The target was a reactive intermediate/imine deaminase from Cytophagales, possibly represented by a single domain. The site lay across two of its helices and their neighboring loops, a surface mixing charged, polar and aromatic side chains.

Target sequence: MKRILFTLFACSLALAGYAQTSSTPPATPPYTDAVEASGLLFVSGQIGRLNGQLVTDSFEAEAHQVMKNVEQILKKRGLSCNDLVNVTIYLTDMRNYGKINDVYRTYFTGQKPLPARVCVAVKELPFNANVEIAGVAAMAK

The starting design was a minibinder of 67 residues in three helices: GEVTLSELSKAMIEANKALREAGEGVEELEAEFEALREEFNENGDDPEKRAELFAAFQSIVDRVAAQ

Folding the sequences together gives this model.
């Protein structure tokens, strides 16, 4: 009886190799962290990366890193999360909806209205991230 | 034992909610909350810092309630 188990093992390795095809990122990404137009600042989608590595300790830690990355972009323009007027949240698992809402709220203070918002589930995010956030801030005086 | 990230994040959430519900007159506490959130983002992995931050967020909740 020939080694069918050996052949199946080789097929499994080929499938693993197939899953690895996507991972040579460019040295300079093909987008800008933020673009100003018509008094608005459009903030590119942020994932929970710190120094090129995804924060994976918990969903909450990842979510806090996403919000920190958004906040840092805003601070470069003299803005805070309180200046956001529109937010898009992408999740890979809607079971994290409560957790992202809880973390998200802690980046807003004072009496300004919270941003208009959408939160949706997507099949995948870059680098196996569990959450991504994009936003638009008002630069009004 | 130790304060978990989840417990600390929950304390932060409660403090933020208390400040938003209080409205006017808590601007000093709002500034304190923002500084504590920044400290959490920089040092929240340190168990001693987690305990300190947890107590500080709880203090904000108590001080808002005392108004």
């Amino acid at each position: 009886m020939k080694r069918i188990l050996f052949t199946l093992f080789a097929c499994s390795l080929a499938l693993a190799g197939y899953a690895q095809t996507s991972s040579t990122p460019p040295a300079t990404p093909p987008y800008t962290d933020a673009v100003e137009a018509s008094g608005l600042l459009f903030v590119s989608g942020q994932i929970g990366r710190l120094n090129g590595q995804l924060v994976t300790d918990s969903f909450e830690a990842e979510a806090h890193q996403v919000m920190k990355n958004v906040e840092q972009i805003l601070k470069k323009r003299g803005l805070s999360c309180n200046d956001l007027v529109n937010v898009t949240i992408y999740l890979t698992d809607m079971r994290n909806y409560g957790k992202i809402n809880d973390v998200y709220r802690t980046y807003f203070t004072g009496q300004k209205p919270l941003p208009a918002r959408v939160c949706v589930a997507v099949k995948e995010l870059p680098f196996n991230a569990n959450v991504e956030i994009a936003g638009v801030a008002a630069m009004a005086k | 034992g130790e304060v978990t990230l989840s417990e600390l994040s929950k304390a932060m959430i409660e403090a933020n909610k208390a400040l938003r519900e209080a409205g006017e007159g808590v601007e000093e506490l709002e500034a304190e909350f923002e500084a504590l959130r920044e400290e959490f983002n920089e040092n929240g992995d340190d168990p001693e810092k987690r305990a300190e931050l947890f107590a500080a967020f709880q203090s904000i909740v108590d001080r808002v309630a005392a108004q």

All structures and outcomes were computed, and none was measured experimentally. Each design was made from, and compared with, the best one so far, called the template. Changed positions always refer to the binder.

## Design 1: position 33

With F to L at position 33, the binder was predicted to bind much less tightly. F33, in helix 2, had packed against target T106 and T109, whereas the leucine variant could not be placed reliably on the target. Leucine is also hydrophobic, so the size or flat shape of the ring probably mattered.

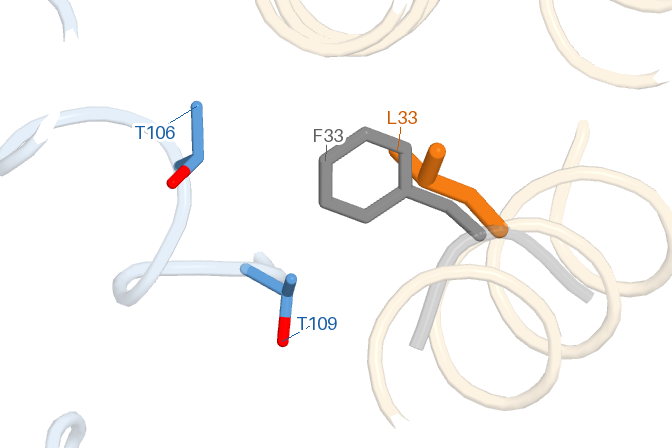
F to L at position 33, with the old side chain in gray, the new one in orange and target T106 and T109 in blue. Each close-up shows one of several predicted models, with close polar atoms joined by dashes; the text goes by what most predictions agree on, which may be fewer bonds.

## Design 2: position 20

The modelled complex bearing R to A at position 20 was likely looser than with the template. R20, in helix 1, had rested against target L114, and no dependable binding arrangement emerged without it. Alanine presumably lacked the reach and hydrogen-bond donors to engage that part of the target.

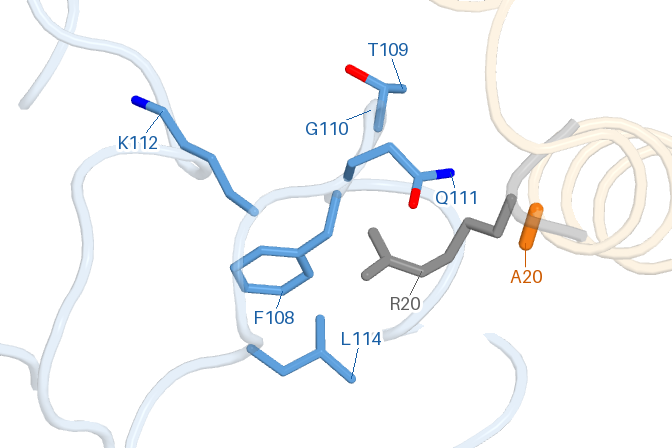
R to A at position 20, beside target F108 through K112 and L114.

## Design 3: positions 13, 42 and 44

Checked in silico, I to V at position 13, E to D at position 42 and G to Q at position 44 together looked like an upgrade. In helix 1, V13 preserved the packing against target D102 and T106. In helix 2, D42 formed a salt bridge with target K68, which the longer glutamate had only grazed. Q44 brought a loop position with no stable contact into light touch with target A61, H64 and Q65. The salt bridge was a plausible contributor, but this comparison could not separate the changes. All three entered the template.

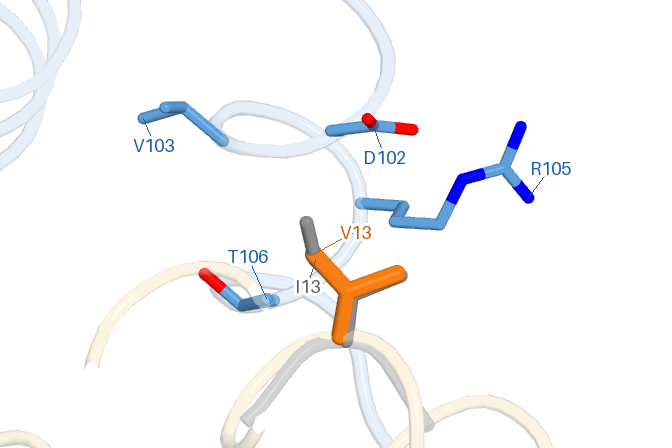
I to V at position 13, beside target D102, V103, R105 and T106.

## Design 4: position 30

When E to L at position 30 was introduced, predicted binding declined. E30, in helix 2, had hydrogen-bonded to the backbone of target G110, while leucine packed against target T109 instead. Binder R20 gained a hydrogen bond to the target F108 backbone, and binder N16 lost one to the target R105 backbone. Nonpolar packing apparently did not make up for the loss of a hydrogen-bond acceptor beside this loop.

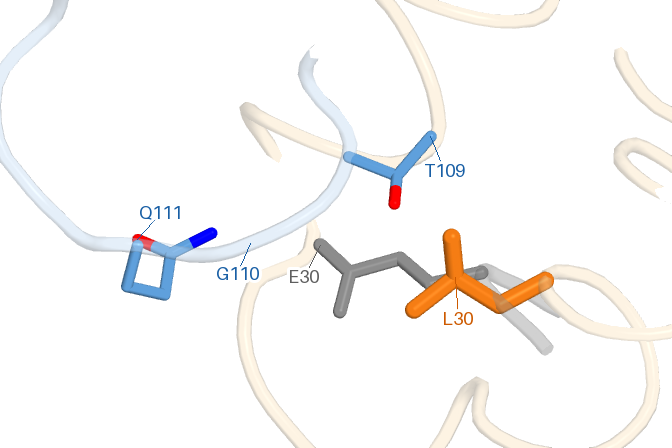
E to L at position 30, beside target T109, G110 and Q111.

## Design 5: position 54

With F to H at position 54, the binder was predicted to bind more tightly. Neither residue at this helix 3 position made a lasting contact with the target, so the contacts did not explain the gain. H54 was carried forward.

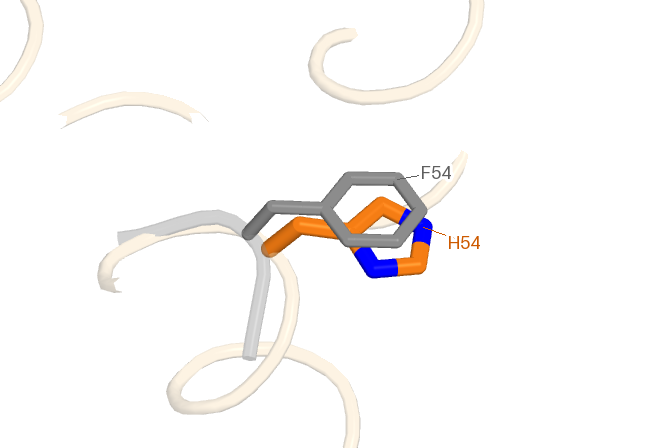
F to H at position 54, with no target residue near enough to be drawn.

## Design 6: position 16

The modelled complex bearing N to Y at position 16 was likely far looser than with the template. N16, in helix 1, had packed against target T106 and hydrogen-bonded to the backbone of target R105 and F108. Tyrosine added packing against R105 but lost the F108 bond. Binder R20 also lost its hydrogen bonds to target G110, Q111 and K112, although binder S9 gained one to target H64. The bulky ring may have disturbed a close fit against the target backbone that the small amide allowed.

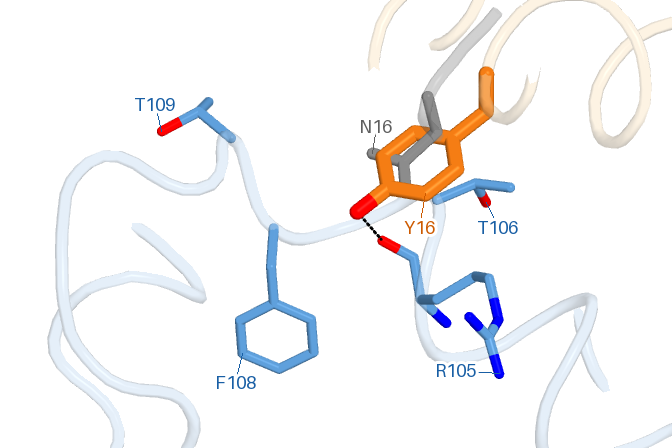
N to Y at position 16, beside target R105, T106, F108 and T109.

## Design 7: position 40

Checked in silico, F to T at position 40 looked like a large downgrade. F40, in helix 2, had packed against target H64, and threonine made no persistent contact. An aromatic ring offers histidine a broad packing surface, which the short, polar side chain probably could not supply.

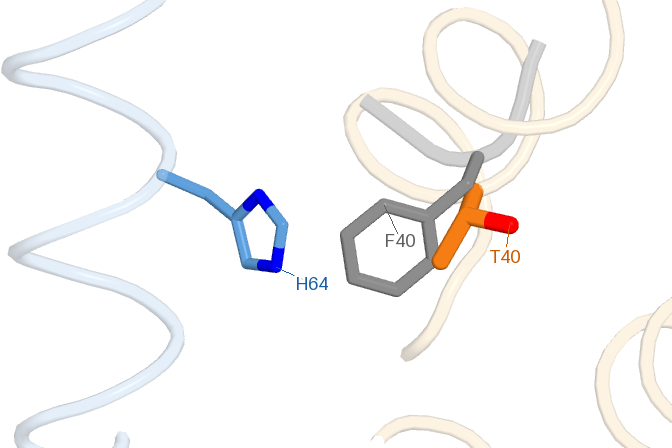
F to T at position 40, beside target H64.

## Design 8: position 30

When E to K at position 30 was introduced, predicted binding declined sharply. E30 had packed against target T109 and bonded to the target G110 backbone, but lysine only brushed T109 and Q111. Binder R20 lost hydrogen bonds to target Q111 and K112, and binder R37 lost its packing against target T106. Like leucine, lysine cannot accept a hydrogen bond through its side chain, and its positive charge may have further unsettled this edge of the interface.

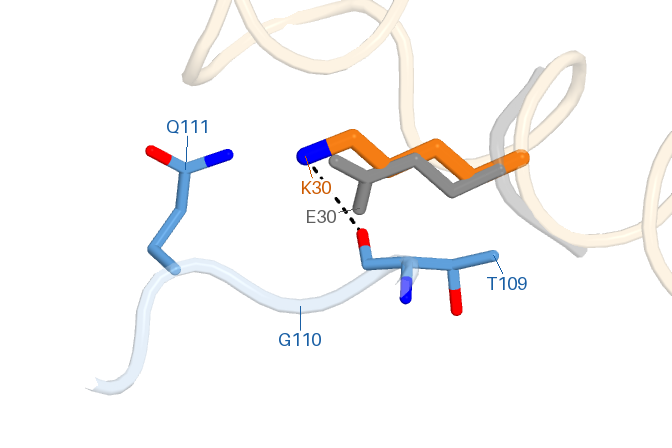
E to K at position 30, beside target T109, G110 and Q111.

## Design 9: position 42

With D to S at position 42, the binder was predicted to bind less tightly. The salt bridge to target K68 gave way to a marginal contact. This isolated change suggested that a suitably placed negative charge was useful here, since neither neutral serine nor the original, longer glutamate had engaged the lysine well.

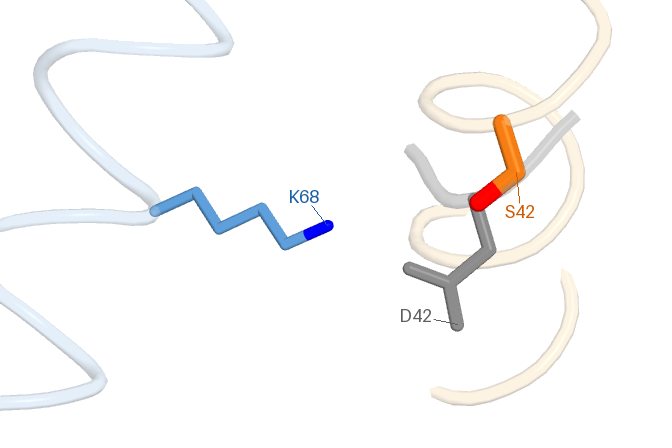
D to S at position 42, beside target K68.

## Design 10: position 23

The modelled complex bearing G to Q at position 23 was likely much looser than with the template. G23, in the loop after helix 1, had made only glancing contact with target Q111, and the variant's position on the target was uncertain. The contacts offered little explanation, although glycine permits turn conformations that other residues adopt poorly.

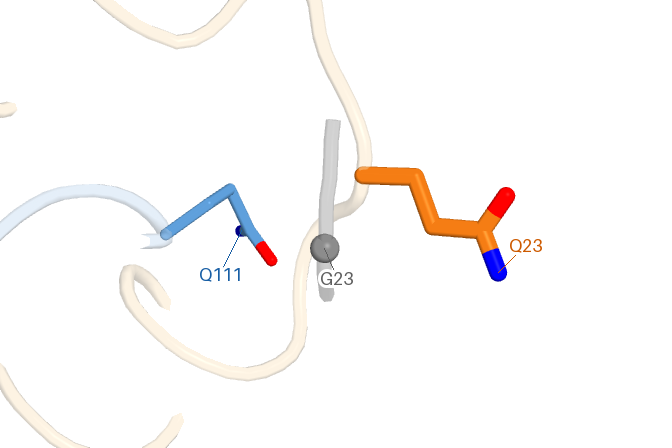
G to Q at position 23, beside target Q111.

## Design 11: position 9

Checked in silico, S to V at position 9 looked like a major upgrade. S9, in helix 1, had no regular target contact, whereas valine packed against target E60 and H64. The binder also shifted on the target. Its L5 now packed against target D57 and A61, and its S6 hydrogen-bonded to target S58. In exchange, binder N16 lost its bonds to the target R105 and F108 backbone, and binder R20 its bond to target G110.

A small hydrophobic side chain can cover the carbon portion of glutamate and the histidine ring. That packing, with the newly engaged start of helix 1, apparently outweighed the lost bonds. V9 joined the template.

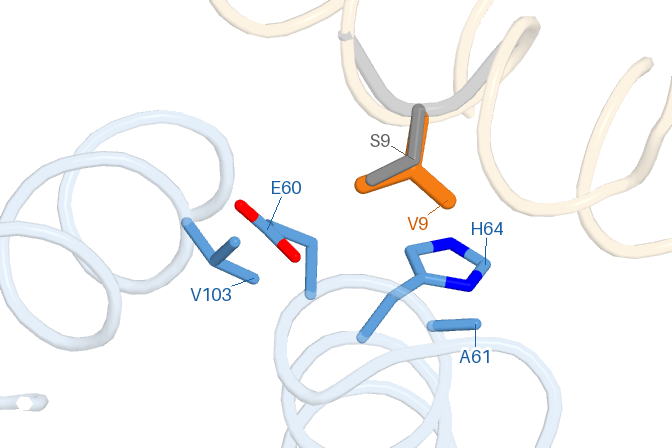
S to V at position 9, with the old binder laid onto the new pose, beside target E60, A61, H64 and V103.

## Design 12: positions 9, 30 and 41

When V to I at position 9, E to R at position 30 and N to Q at position 41 were introduced together, predicted binding fell steeply. I9 kept the valine's contacts and added target A61. Position 30 had no stable contact in the shifted arrangement, with either residue. In helix 2, Q41 retained the asparagine's interactions with target K68, E71 and Y107 but lost its hydrogen bond to target H64.

Elsewhere, binder Q44 bonded to target H64, binder R37 gained packing against target T106, and binder L5 lost its packing against target D57. The longer amide may have fitted less well, but no single change could be blamed.

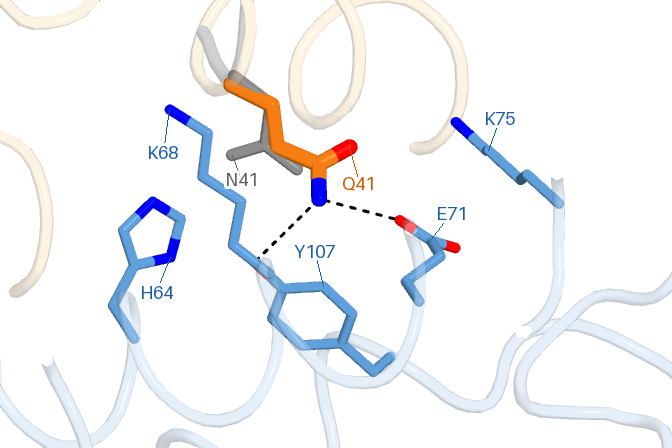
N to Q at position 41, beside target H64, K68, E71, K75 and Y107.

## Design 13: position 38

With E to R at position 38, the binder was predicted to bind about as tightly as before. E38, in helix 2, had formed a salt bridge with target K75 in the starting design but scarcely reached it in the template, and arginine made no sustained contact. Binder Q44 gained packing against target K68, while binder L5 lost it against target D57. The position was probably too peripheral by then for charge reversal to matter, and E38 was kept.

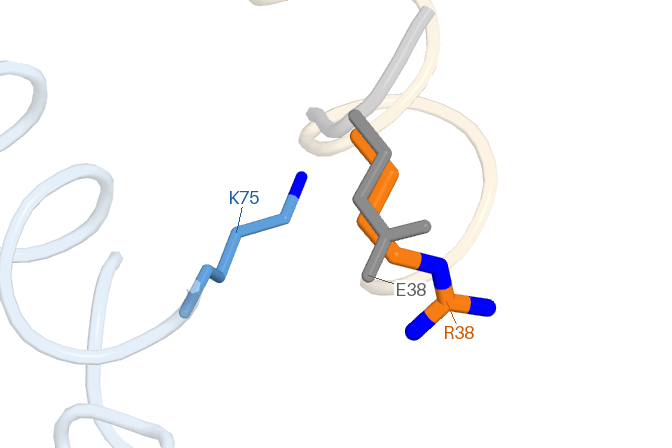
E to R at position 38, beside target K75.

## Design 14: position 12

The modelled complex bearing M to F at position 12 was likely far looser than with the template. M12, in helix 1, had packed against target T106, and phenylalanine reached target Y107 as well. Binder V9 gained packing against target A61, and binder Q44 a bond to target H64. However, binder F33 lost its packing against T106, binder R37 its bond to the T106 backbone, and binder L5 its contact with target D57. The rigid ring probably crowded neighbors that flexible methionine had accommodated.

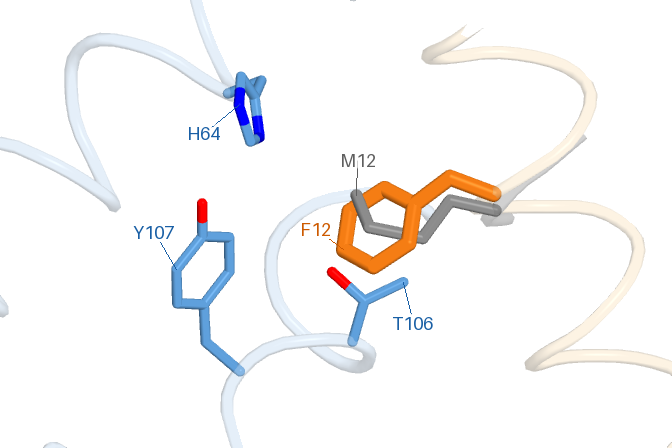
M to F at position 12, beside target H64, T106 and Y107.

## Design 15: position 33

Checked in silico, F to E at position 33 looked like a severe downgrade. Glutamate did not maintain the ring's packing against target T106. Binder R37 gained packing there, while binder L5 lost it against target D57. Together with the leucine result, this suggested a need for a large, flat, nonpolar side chain.

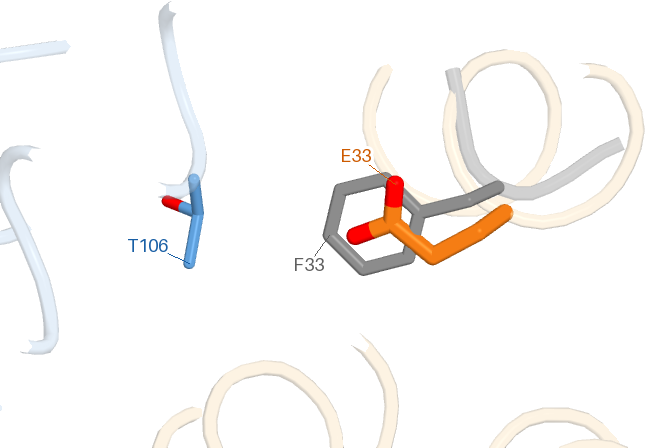
F to E at position 33, beside target T106.

## Design 16: position 13

When V to I at position 13 was introduced, predicted binding held steady. Isoleucine, the original residue, kept the valine's packing against target D102 and V103 and also reached target E60, while binder N41 lost its hydrogen bond to target E71. Either branched hydrophobic side chain seemed to fit, and V13 was kept.

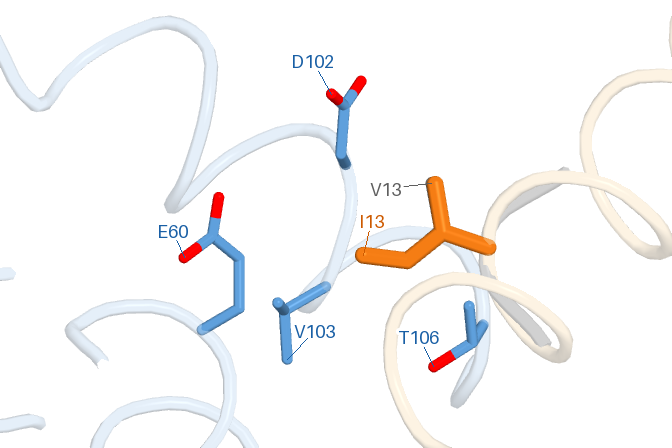
V to I at position 13, beside target E60, D102, V103 and T106.

## The resulting binder and its interface

Design 11 was the best overall, with a confidently modelled interface and far tighter predicted binding than the start. It carried S to V at position 9, I to V at position 13, E to D at position 42, G to Q at position 44 and F to H at position 54.

Final sequence: GEVTLSELVKAMVEANKALREAGEGVEELEAEFEALREEFNDNQDDPEKRAELHAAFQSIVDRVAAQ

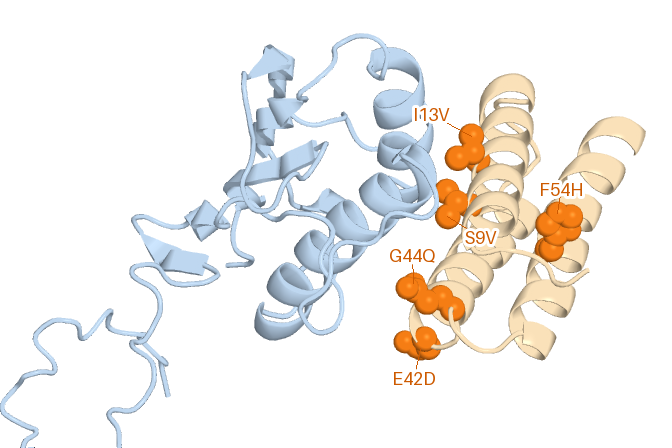
The whole final complex, with the target in pale blue, the binder in pale orange and side chains that differ from the start as orange spheres.

The predictions favored well-fitted nonpolar packing around target H64 and T106. Against H64, this meant a small hydrophobic residue at binder position 9 and an aromatic ring at 40. Against T106, it meant flexible methionine at 12, compact asparagine at 16 and phenylalanine at 33. Valine or isoleucine at 13 covered target D102 and V103, and binder L5 and S6 extended the interface to target D57, S58 and A61.

Polar contacts completed the modelled interface, though their individual contributions were not isolated. Binder R37 paired with target E71 and bonded to the T106 backbone, binder N41 bonded to target H64, E71 and Y107, and binder Q44 bonded to target Q65 and K68. Before the binder shifted, the predictions also favored R20, G23, E30 and D42. Of these, only R20 remained in clear contact, packing against target R105 despite their like charges. H54 was favored without any direct contact.

The predictions argued against bulky rings at binder positions 12 and 16, smaller or charged replacements for F33, and a short polar residue at 40. Added contacts did not help when they came at the expense of the packing around target T106.